# Designing a nanobody against a Streptomyces mobile element transfer protein

The site on this Streptomyces mobile element transfer protein poses a mixed chemical problem. Its loops carry both positive and negative charges, while neighbouring strands expose hydrophobic side chains and backbone groups. A binder has to cover the nonpolar surface without burying charges that lack a partner.

Target sequence: MSTNTPWPEGVIARYPTRGGATVDVTPRPKYRVPDAHTGECRGCGKLAYSERSLDTWALRHADTCRTTPRPDRA

Starting nanobody (VHH): QVQLQESGGGLVQAGGSLRLSCAASGSISSISFIDWDRQAPGKQRELVATIGSAGNTYYADSVKGRFTISRDNAKNTVYLQMNSLKPEDTAVYYCNADVLRRGGRYYDYWGQGTQVTVSS

All structures here are computer predictions, and the outcomes are calculated from them rather than measured. Residues are numbered sequentially along each chain, not by an antibody scheme.

At the start, the binder's F33 lies against target T26, R28 and T38, while its D35, D37 and D98 form salt bridges with the target's basic loop. Its CDR2 meets the target around L47. Each design is compared with the parent sequence, the best one so far.

## 1. Y58D

Y58D is predicted to be strongly deleterious. In the parent, this CDR2 tyrosine covers target L47, A48 and Y49, but with aspartate no reliable complex emerges. A small, charged group is probably a poor match for that hydrophobic patch.

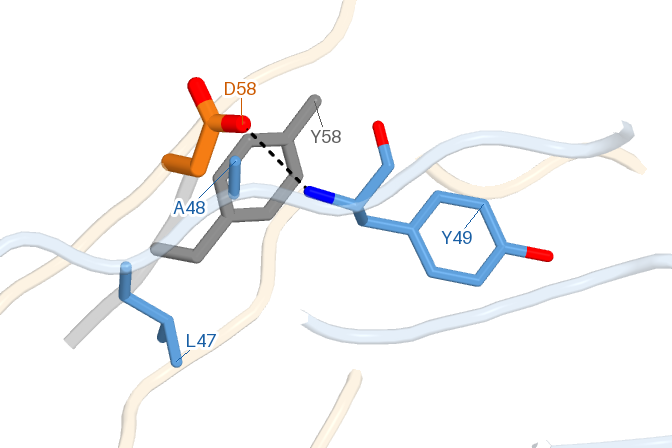
Y58D beside target L47, A48 and Y49, with the old side chain gray, the new one orange and target residues blue. Dashes in these pictures mark polar contacts in a single prediction; the discussion ignores those that don't recur across predictions.

## 2. A54L

With A54L, the modelled interface deteriorates. The CDR2 alanine has no consistent contact with the target, and leucine only grazes target E40. Hydrophobic bulk beside a carboxylate may offer little in return, though so slight a contact does not settle the cause.

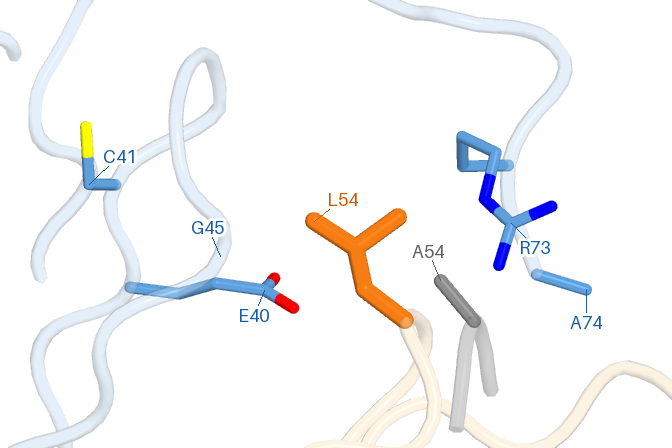
A54L near target E40, C41 and G45.

## 3. D35Y

D35Y gives a much poorer predicted binder. The CDR1 aspartate forms salt bridges with target R28 and K30, whereas the tyrosine variant cannot be placed with confidence. Either the lost charge or the added bulk could be responsible.

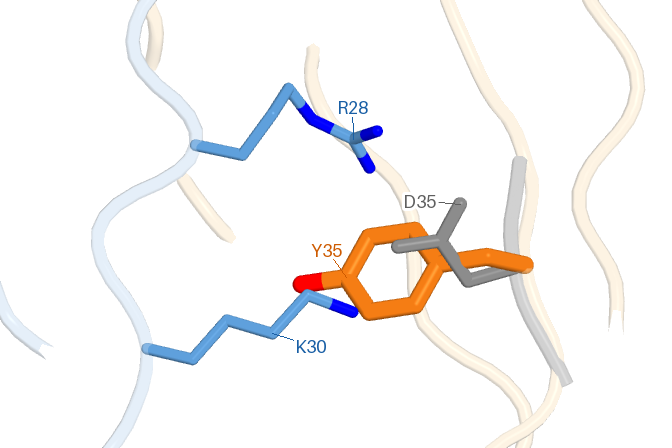
D35Y, laid onto the parent's pose, with target R28 and K30.

## 4. F33Y

F33Y is predicted to be beneficial. The CDR1 ring still rests on target T26, R28 and T38, and its new hydroxyl allows a hydrogen bond to target E40. The gain likely comes from adding a polar partner without sacrificing packing. This design becomes the parent sequence.

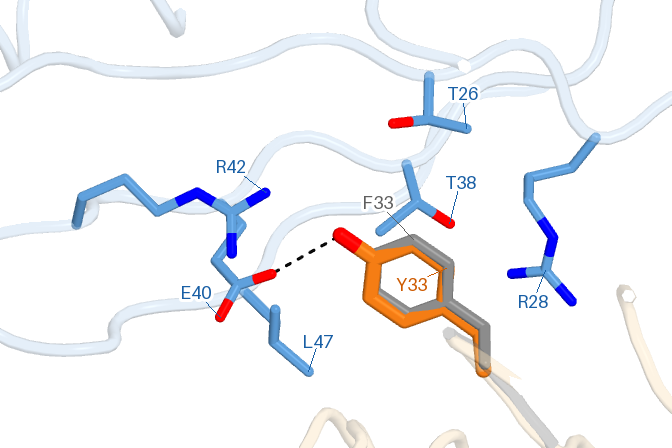
F33Y among target T26, R28, T38 and E40.

## 5. Y106H

Y106H is predicted to be neutral. Like the CDR3 tyrosine, histidine lies against target P27 and P29, consistent with the affinity of aromatic rings for proline. Elsewhere, binder N96 gains a hydrogen bond to target R28, and binder D108 reaches target K30 and the Y31 backbone, without net benefit. The parent keeps Y106.

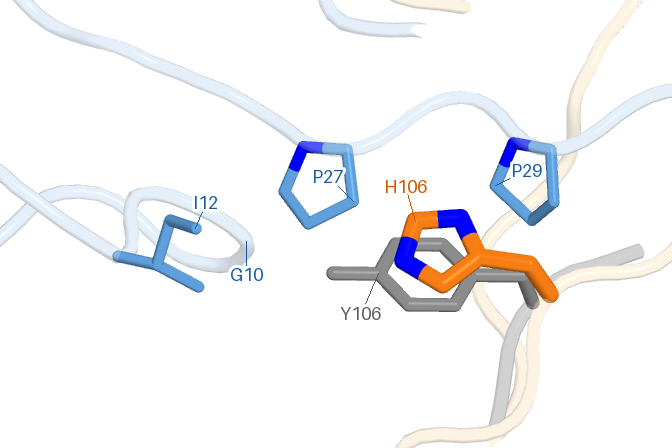
Y106H next to target P27 and P29.

## 6. D35Q

Predicted affinity is far lower with D35Q. No dependable pose replaces the one in which aspartate pairs with target R28 and K30. Glutamine is polar and smaller than tyrosine, so the two results together suggest that the negative charge matters.

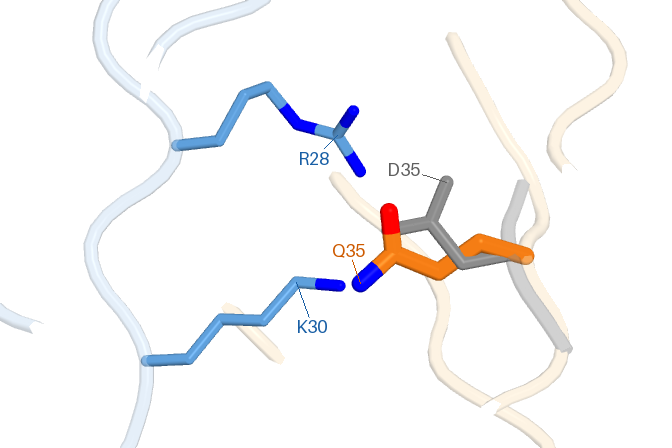
D35Q, superimposed on the parent's pose, near target R28 and K30.

## 7. Y58D

On the parent carrying Y33, Y58D is again predicted to be very damaging. This time a pose forms: aspartate touches target L47 and hydrogen-bonds to the target's Y49 backbone, while binder Y33 also reaches L47. These contacts apparently cannot replace the ring's packing on target A48 and Y49.

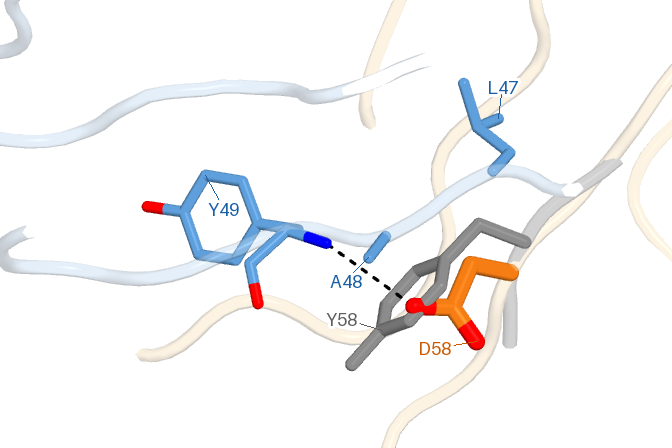
Y58D alongside target L47, A48 and Y49.

## 8. N56K

The modelled interface deteriorates sharply with N56K. The CDR2 asparagine hydrogen-bonds to target E40 and the G45 backbone, and leans on target L47. Lysine merely rests against G45, although binder Y33 gains packing on E40. No salt bridge forms with that glutamate, suggesting that a short amide fits the geometry better than a long cation.

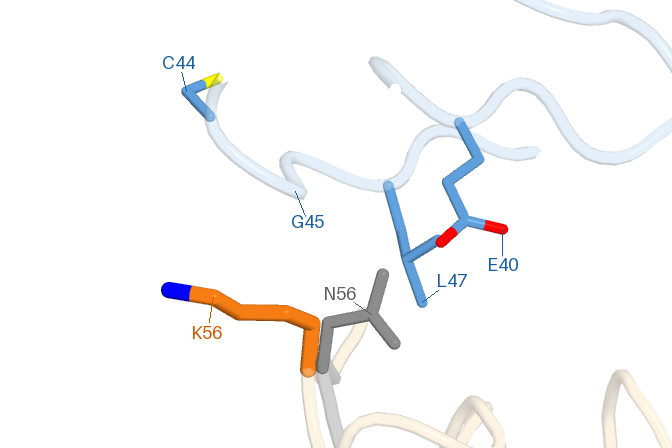
N56K near target E40, G45 and L47.

## 9. L100F

L100F leaves predicted affinity essentially unchanged. In this parent the CDR3 leucine makes no persistent contact, and phenylalanine only brushes target G10. The position seems too peripheral for a larger side chain to help, and leucine stays.

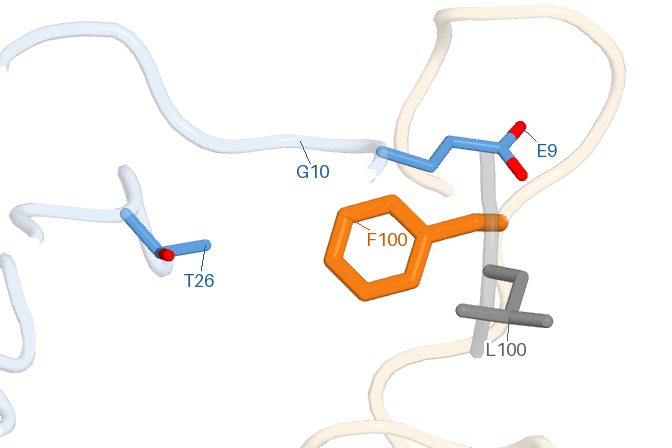
L100F near target E9, G10 and T26.

## 10. T57V

T57V is predicted to be tolerated, with no clear gain. Threonine and valine, similar in shape, both skim target L47 from CDR2. The hydroxyl appears dispensable, but the substitution is not carried forward.

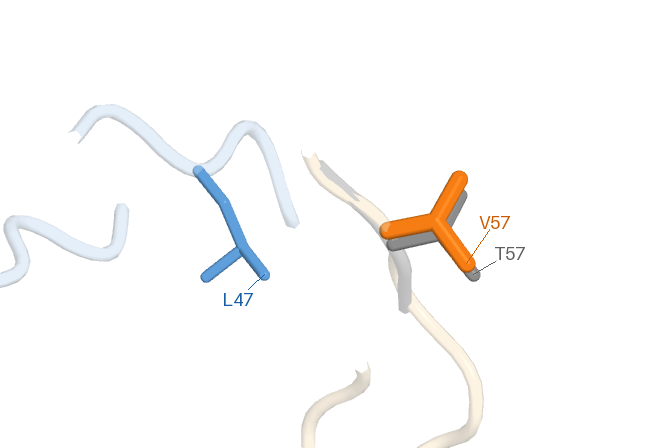
T57V beside target L47.

## 11. Y33N

Y33N is predicted to be highly deleterious. The parent's tyrosine covers target T26, R28 and T38 and bonds to E40, while asparagine yields no convincing complex. It can form hydrogen bonds, but probably lacks the ring's reach and surface.

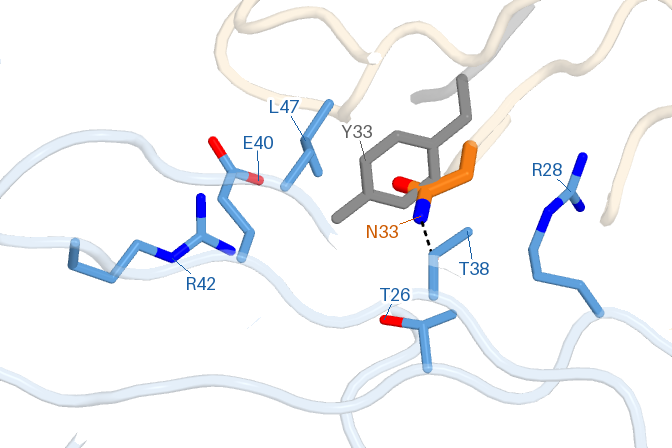
Y33N among target T26, R28, T38 and E40.

## 12. T57L

T57L makes a far poorer predicted binder. Leucine, like threonine, scarcely reaches target L47. Binder Y33 loses its contact with target T26, while binder Y106 picks up that residue and binder N96 bonds to target K30. The local contacts do not explain the drop. Since valine is tolerated, the binder's backbone may prefer a small, beta-branched residue here.

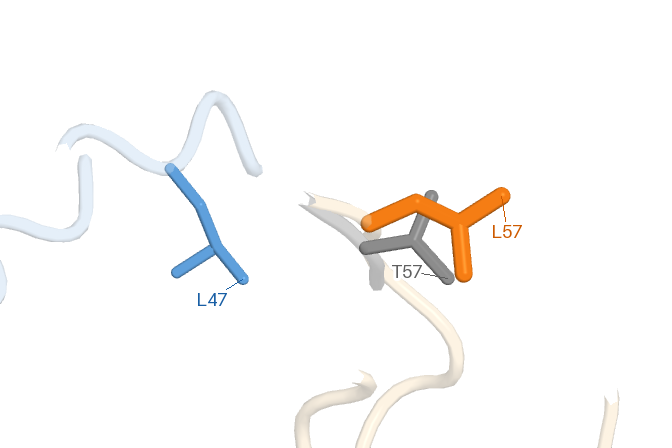
T57L next to target L47.

## 13. Y33I

With Y33I, predicted affinity falls steeply. Tyrosine's packing on target T26, R28 and T38 and its bond to E40 give way to an uncertain pose. Phenylalanine supports a complex where isoleucine and asparagine do not, which points to a need for a flat aromatic ring.

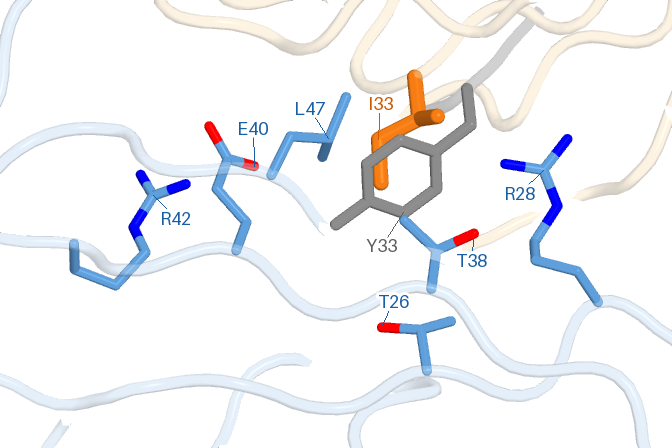
Y33I with target T26, R28, T38 and E40.

## 14. D98A

D98A is predicted to be advantageous. This CDR3 position gives up its salt bridge with target R28 but still packs against it. Binder N96 gains a hydrogen bond to R28, while binder Y33 loses contact with that arginine.

One interpretation is that R28, already paired with binder D35, gains too little from another carboxylate to repay the cost of stripping away its water. The new N96 bond is unlikely to be the whole explanation, since it also appears with Y106H. The parent sequence now carries F33Y+D98A.

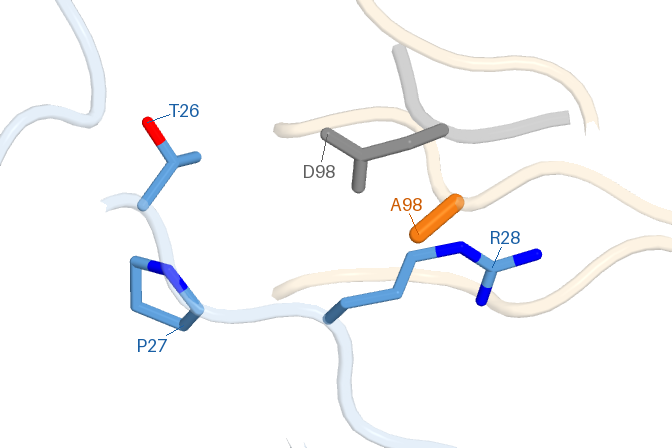
D98A near target T26, P27 and R28.

## 15. Y58H

The modelled interface holds steady with Y58H. Histidine keeps the packing on target L47 and A48, loses that on Y49, and adds a hydrogen bond to the target's L47 backbone. Binder Y106 also bonds to the target's G10 backbone. Unlike aspartate, a smaller ring seems to cover enough of the patch. The parent retains tyrosine.

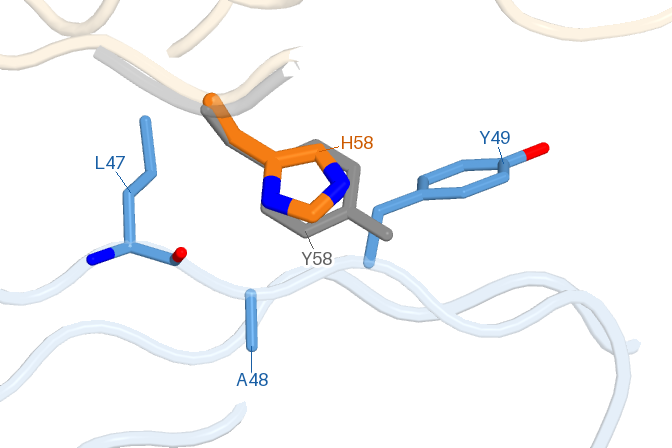
Y58H against target L47, A48 and Y49.

## 16. Y106S

Y106S is predicted to be severely damaging. Serine hardly reaches target P27 and P29, on which tyrosine rests, and new contacts from binder L100 to target G10 and T26 do not compensate. Given that histidine is tolerated, the ring probably matters more than the hydroxyl.

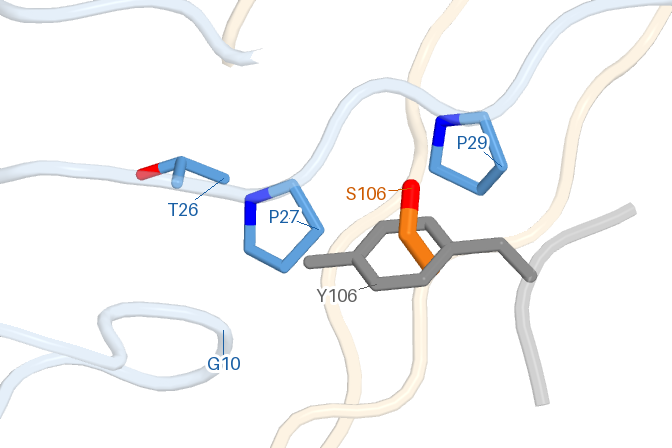
Y106S near target P27 and P29.

## 17. N96R

Predicted affinity is much lower with N96R. The CDR3 asparagine hydrogen-bonds to target R28 through both backbone and side chain, whereas arginine leaves the complex without a credible pose. A long cation near target R28 and K30 plausibly brings repulsion and crowding.

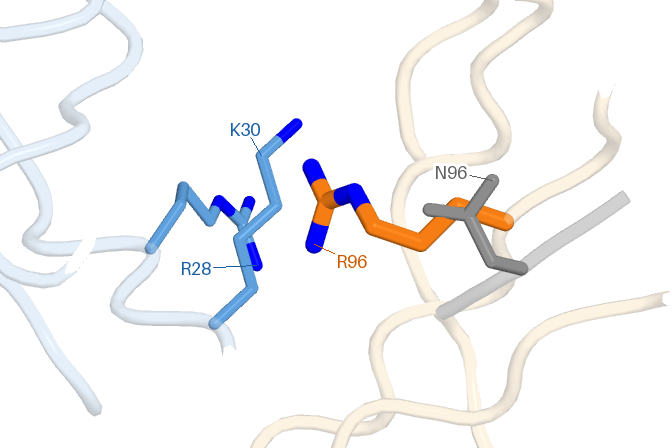
N96R beside target R28 and K30.

## What this target wants from a binder

The best design is F33Y+D98A. It is a far better predicted binder than the starting nanobody, although confidence in its modelled interface is only moderate.

Final sequence: QVQLQESGGGLVQAGGSLRLSCAASGSISSISYIDWDRQAPGKQRELVATIGSAGNTYYADSVKGRFTISRDNAKNTVYLQMNSLKPEDTAVYYCNAAVLRRGGRYYDYWGQGTQVTVSS

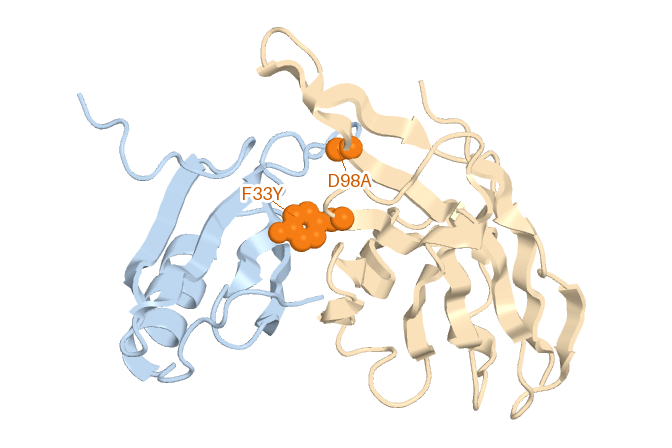
The whole final complex, with the target pale blue, the binder pale orange and the side chains changed by F33Y+D98A as orange spheres.

The predictions favor aromatic rings at three binder positions. Tyrosine does best at 33, covering target T26 and T38 while bonding to E40. Tyrosine or histidine suits both 58, over target L47 and A48, and 106, against target P27 and P29.

At the target's basic loop, the models favor carefully placed charge. Binder D35 pairs with R28 and K30, while alanine outperforms aspartate at 98. Binder D37 and D108 also form salt bridges with this loop in the final model, but neither is tested by substitution. Short amides suit binder positions 56 and 96, where they hydrogen-bond to target E40 and R28 respectively.

The changes to avoid, according to these predictions, are removing the rings, neutralizing D35, placing long cations at 56 or 96, and putting leucine at 54 or 57.